# Side chains at the interface of a minibinder and a staphylococcal helix-turn-helix domain

A lone tryptophan, set in a loop, is the most distinctive residue of the site examined here. It belongs to a helix-turn-helix type 11 domain-containing protein from Staphylococcaceae, and it shares the site with helical leucines and tyrosines and several charged side chains. The binder is a helical miniprotein of 79 residues. All structures and outcomes below are predictions from a model, and none has been checked by experiment.

Target sequence: MNRSHRLLSIYTRLLKRKELDKLELSTEFKVSERTIIRDIQEIRNYFYDNDEWIEKKEIYYDYVNCKYSIKNGREINF

Starting binder: MSKLERQLYSMFRFFSKYFSEKEAELLYKVLMMVISGNSEKEIKSFIKTYPPDDASLAAIFYEALELIIEEFKEALKKQ

A model of the two together, with the target as the first chain:
Amino acid sequence: MNRSHRLLSIYTRLLKRKELDKLELSTEFKVSERTIIRDIQEIRNYFYDNDEWIEKKEIYYDYVNCKYSIKNGREINF
Amino acid sequence: MSKLERQLYSMFRFFSKYFSEKEAELLYKVLMMVISGNSEKEIKSFIKTYPPDDASLAAIFYEALELIIEEFKEALKKQ
């Protein structure tokens, strides 16, 4: 599965508010966990570069459950 | 460069890295339709006339495109 398809899949799942396990993504797309981390960082960069134009979105990493998810910056539940 | 042009360029630049040439062309045309004020019905109808190169990618491509359109519409409301 190529990089374009992988990044689009991760992007769409995050925007649909799914929780994404890093190891499961690595297994599904047959890439290293390091590659998944890079993909997440690239999507973070997109949100950061466009925070002037779209609602700020942050990708949260739950260290206990090892899952990525997206949260709006104004809806902090801590 | 105008505010709208900078916004379109920034969004297009990011997604064009991941789309085929045909898919990037579709994205550009759809964003221009949003700018021109075309209705959601008109845009969805246009997208259906633009078949994907790879059927296995079609579902994720259309899903991603719909989300990108919504982000772009939200950005225009902030203008």

Each design makes one or more swaps in the working design, meaning the best one so far, and is compared with it. At the outset, the model cannot place the binder on the target with confidence.

## Binder helix 1 and the end of helix 4

The first design, Y18W, enlarges an aromatic side chain in binder helix 1, where the tyrosine has no reliable contacts to describe. The ranking is essentially unchanged. The tryptophan variant also lacks a dependable pose, and the starting sequence remains the working design.

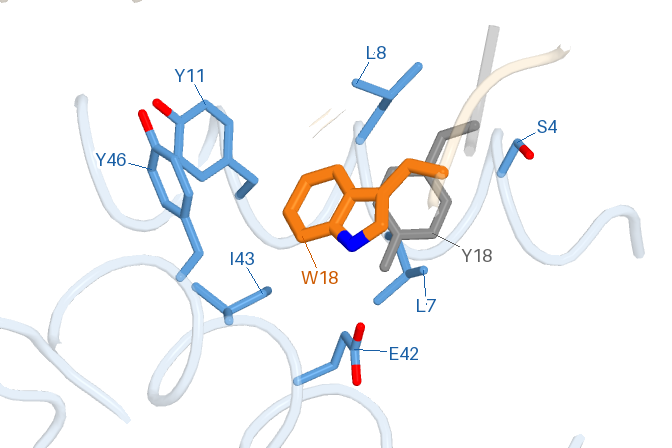
Y18W near target L7, L8, Y11 and Y46, with the old side chain in gray, the new one in orange and target residues in blue. Each close-up shows one of several predicted models, with close polar atoms joined by dashes; some don't hold up in repeat predictions, and the text doesn't count them.

F15L replaces a phenylalanine in the same helix, likewise without assigned partners, by a smaller aliphatic residue. This design ranks worse and is dropped. Its placement is still uncertain, so no particular contact can explain the decline.

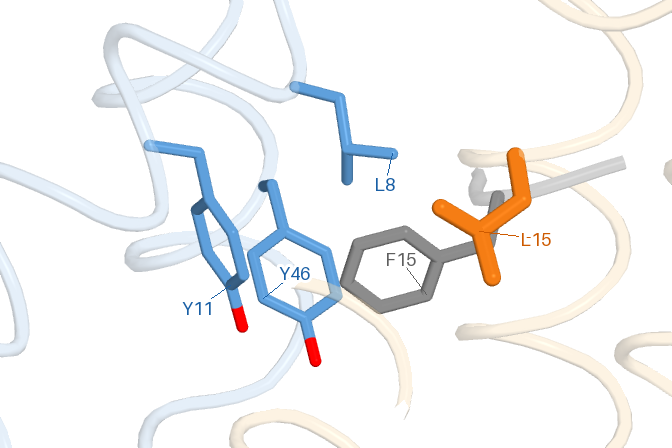
F15L with target L8, Y11 and Y46.

Near the end of binder helix 4, A75L adds hydrophobic bulk at an alanine whose surroundings are also unsettled. The prediction puts it about level with the working design. No clear pose emerges, and the alanine stays.

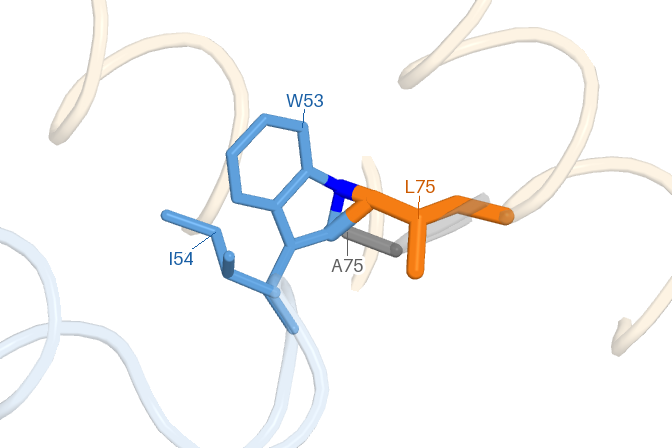
A75L beside target W53 and I54.

Y18V returns to the binder's tyrosine, still without defined contacts, and substitutes a small branched residue. Predicted affinity rises, and this becomes the working design. The binder now takes a definite position, with V18 against L7 and L8 in the target's first helix. Since neither tyrosine nor tryptophan gives such a pose, a large ring here may keep the helices from approaching closely.

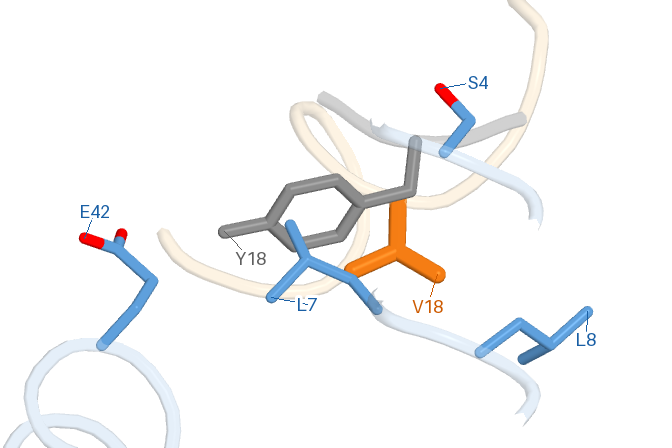
Y18V among target S4, L7, L8 and E42.

## The face of binder helix 4

E63Y puts an aromatic ring in place of a binder glutamate that lies against target K16 and forms a salt bridge with it. The design comes out far behind in the prediction and is discarded. The model no longer settles on a pose. The swap removes charge and adds bulk at once, and a large ring may be hard to accommodate beside this lysine.

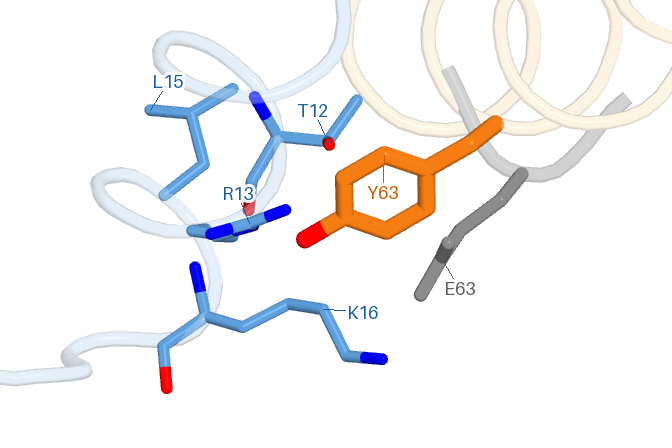
E63Y laid onto the earlier design's pose, with target T12, R13, L15 and K16.

A75L is next made in the background containing V18, where the alanine rests against target W53 and I54. Predicted affinity falls steeply, so A75 is retained. The leucine variant has no reliable placement, which suggests that these bulky target residues leave room for little more than a methyl group. The same swap probably looked neutral earlier because there was no settled interface to disturb.

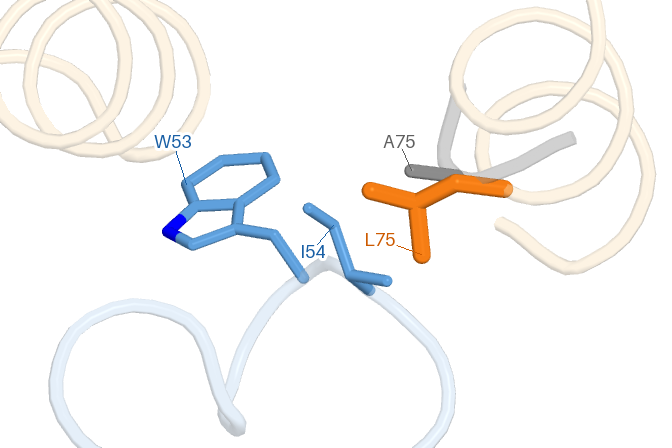
A75L in the V18 background, with target W53 and I54.

S36E/L67A/K78L changes three binder positions. S36, in helix 2, has no persistent contact with the target; in helix 4, L67 sits against target T12 and L15, and K78 only grazes target E55. The combination ranks far worse and is set aside. The defined pose disappears. Removing the leucine's hydrophobic packing is a plausible cause, but no design separates it from the other two swaps.

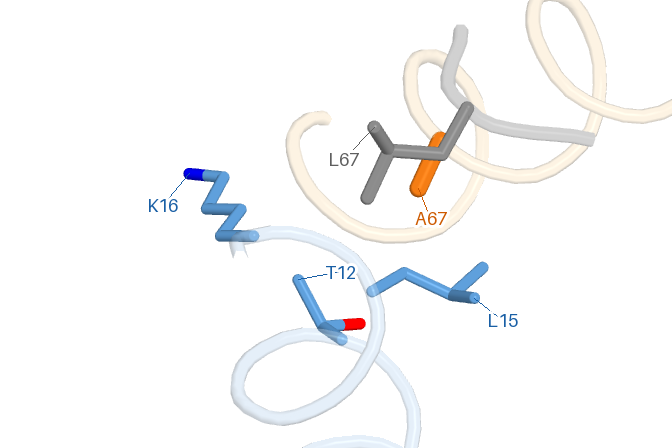
L67A, one of the three swaps, with target T12, L15 and K16.

E71W replaces the binder glutamate that pairs with K57, a lysine on a target strand. Predicted affinity is much lower, and the swap is rejected. The model cannot place this variant confidently. Tryptophan has no charge to offer the lysine, and its size may add to the difficulty.

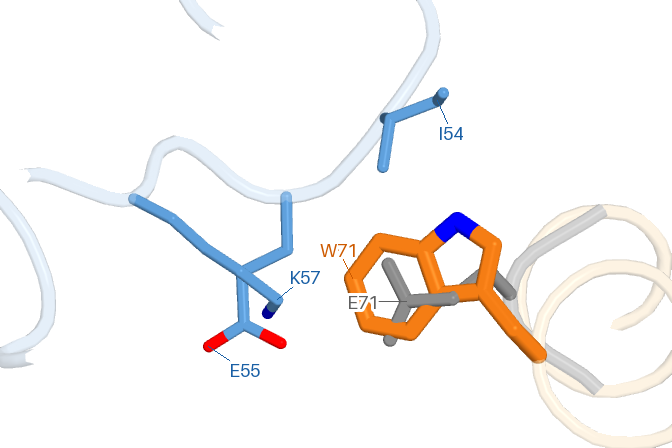
E71W near target I54, E55 and K57.

E71D keeps the negative charge of that salt bridge to target K57 but shortens the side chain by one methylene. It ranks worse, though by less than the tryptophan, and E71 stays. The pose is again uncertain. Together, the two variants suggest that the position needs both an acidic group and the reach of glutamate.

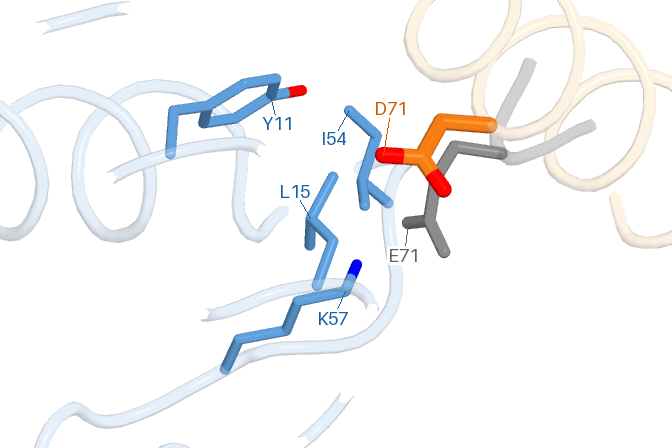
E71D with target Y11, L15, I54 and K57.

One turn further along, E74R reverses the charge of a binder residue that makes no lasting contact with the target. The design comes out ahead in the prediction and becomes the working design, now carrying V18 and R74. The arginine finds no regular partner on the target either, so contacts do not explain the gain. An effect on overall charge or on the binder's own helix is possible.

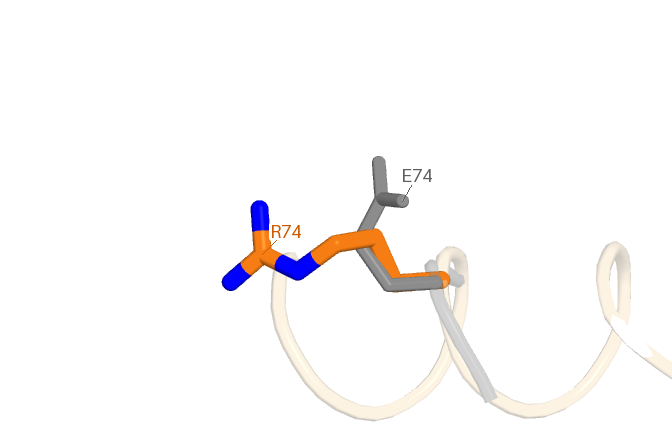
E74R, with no target residue close enough to be drawn.

## Binder helix 1 and the surfaces around it

V18I adds a methylene to the binder valine that lies against target L7 and L8. Predicted affinity falls, and the valine is kept. Isoleucine still meets both leucines, and it adds packing and a backbone hydrogen bond with target S4, so the contacts alone do not account for the loss. Valine is the smallest and best ranked of the residues tried here, which points to a tight space.

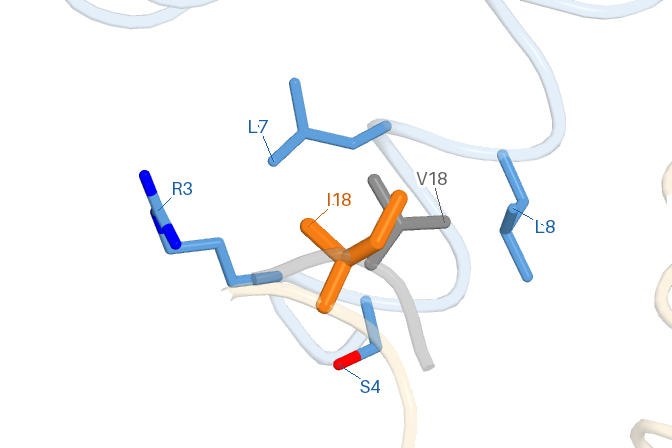
V18I with target R3, S4, L7 and L8.

Q7M exchanges a binder glutamine lying against target W53 for a nonpolar residue of similar length. Predicted affinity holds about steady, and the working design keeps Q7. Methionine also rests on the tryptophan, while binder F72 loses its contact with that ring. Either flexible chain seems able to cover this surface, with no net benefit from greater hydrophobicity.

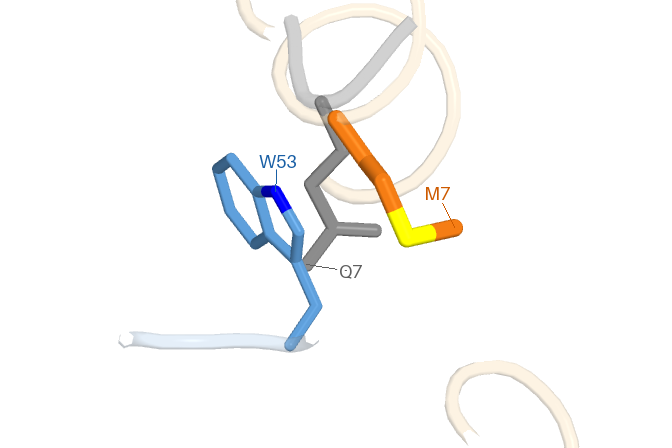
Q7M beside target W53.

R13W introduces an aromatic ring where the binder's arginine forms a salt bridge with target D49. The design ranks far worse and is not carried forward. Tryptophan makes no consistent contact with the target, although binder V18 gains one with target S4. Losing the charge pair is the likely cost.

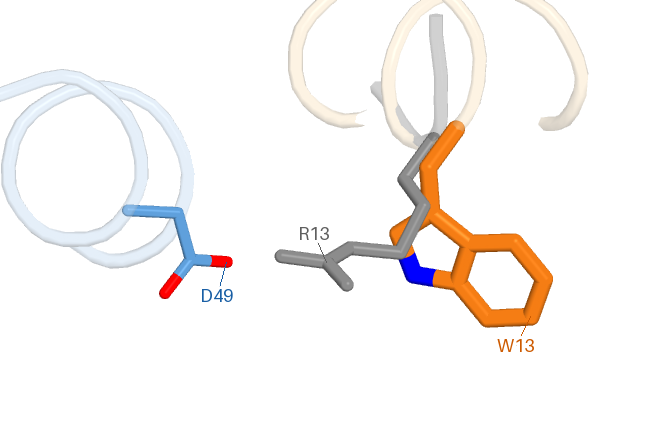
R13W with target D49.

F14W enlarges a binder phenylalanine that nestles among target Y11, E42, I43 and Y46. Predicted affinity drops sharply, so F14 remains. The tryptophan keeps only Y46 as a partner. Binder F15 also loses its packing on target Y11 and Y46, and binder M11 loses a backbone hydrogen bond to target N50. The larger ring apparently fits the hollow poorly and unseats its neighbors along the helix.

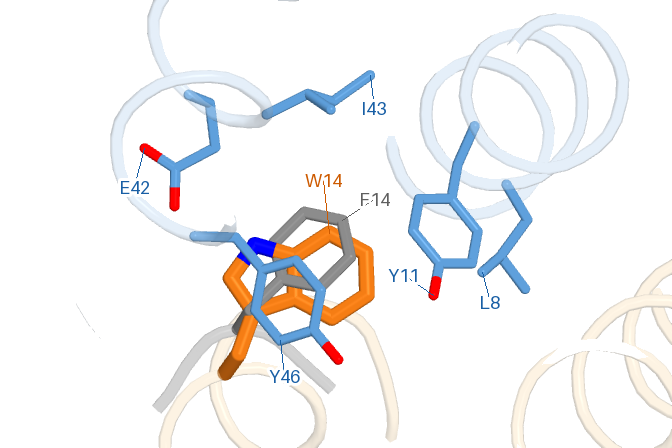
F14W among target L8, Y11, E42, I43 and Y46.

R13M revisits the binder arginine paired with target D49, this time with a slender, uncharged side chain. It finishes far behind in the prediction, and the arginine is retained. Methionine establishes no stable target contact. Because a flexible chain and a bulky ring both fare badly, the missing positive charge is a better explanation than shape.

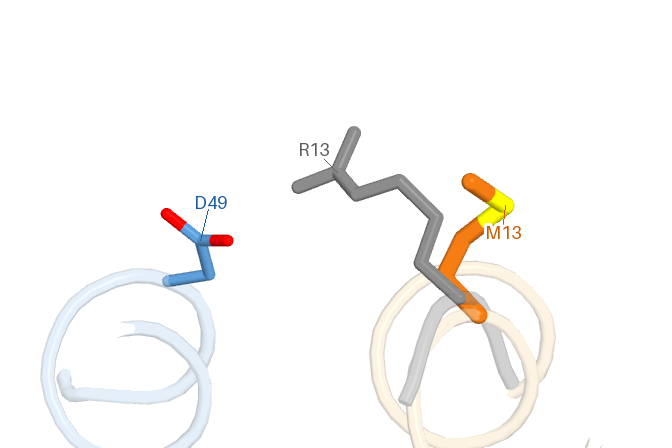
R13M with target D49.

F19M/I60L/E63D combines a swap in the loop after binder helix 1 with two in helix 4. Beforehand, F19 touches target L8, I60 lies against target L8, S9 and T12, and E63 packs and pairs with target K16. Predicted affinity is much higher, and all three swaps enter the working design.

The binder shifts on the target. M19 now meets target S4, L60 keeps L8 and S9, and D63 merely brushes T12, without the bridge to K16. In helix 1, binder M11 gains packing on target Y11 and a backbone hydrogen bond to Y46, while giving up its contacts with N50 and W53. Binder F15 gains target L7, and binder S10 loses a hydrogen bond to the backbone of target D49. The gain may come from better seating of helix 1, but no single swap can be credited. The K16 bridge is dispensable in this combination, which makes bulk a more plausible explanation for the earlier E63Y result.

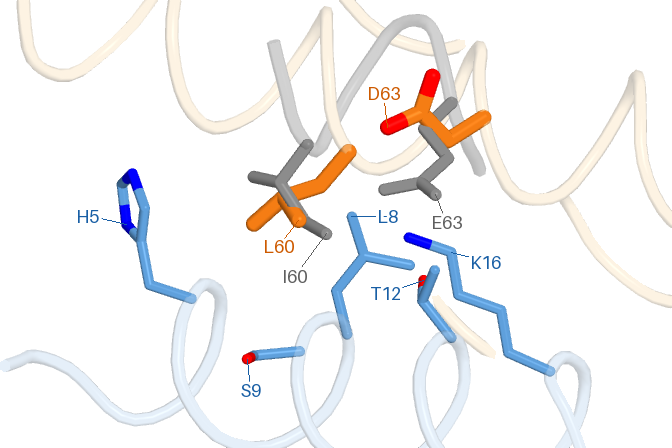
I60L and E63D with target H5, L8, S9, T12 and K16.

## The assembled interface

This last design is the best overall. It carries Y18V/F19M/I60L/E63D/E74R, ranks far better than the starting binder and has a confidently predicted interface.

Final binder: MSKLERQLYSMFRFFSKVMSEKEAELLYKVLMMVISGNSEKEIKSFIKTYPPDDASLAALFYDALELIIEEFKRALKKQ

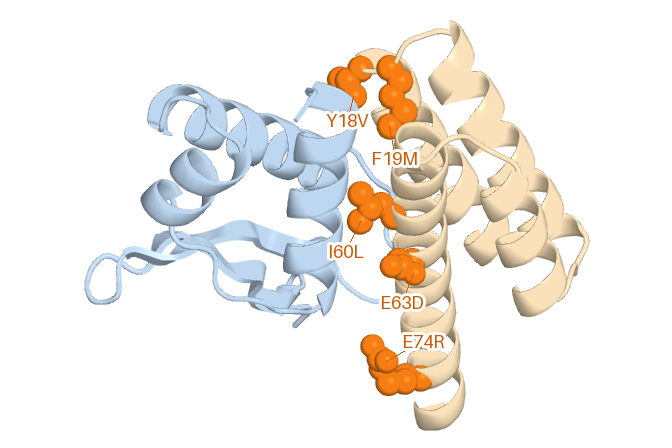
The whole final complex, with the target in pale blue, the binder in pale orange and side chains that differ from the start as orange spheres.

## What the predictions favor

The predictions favor a close hydrophobic fit, carried by binder helices 1 and 4, against the target's first helix and the region around its Y46. Binder F14 sits among target L7, E42, I43 and Y46, and binder F15 covers L7, L8 and Y11. Phenylalanine is preferred to the alternative tried at each position, although F15L was judged without a settled pose. Position 18 favors a compact valine beside target L7. Binder L57, L60 and F61 gather around target L8, while binder L67 and I68 cover L15, though none of these was varied alone.

At the loop, target W53 is contacted by binder K3, Q7, F72, A75 and L76. Position 7 accepts glutamine or methionine, whereas position 75 favors a small alanine against W53 and I54.

Among charged residues, the model favors glutamate at binder position 71, long enough to reach target K57 and, in the final pose, R17. It also favors arginine at binder position 13, though its bridge to target D49 is seen in the earlier pose and is not among the final contacts. R74 helps for reasons the contacts do not reveal, and M19, L60 and D63 are supported only as a set.

The swaps to avoid are those that add bulk at binder positions 14, 18, 63 or 75, remove the charge at 13 or 71, or shorten E71. In these predictions, the target prefers side chains sized to the available space over larger hydrophobic ones.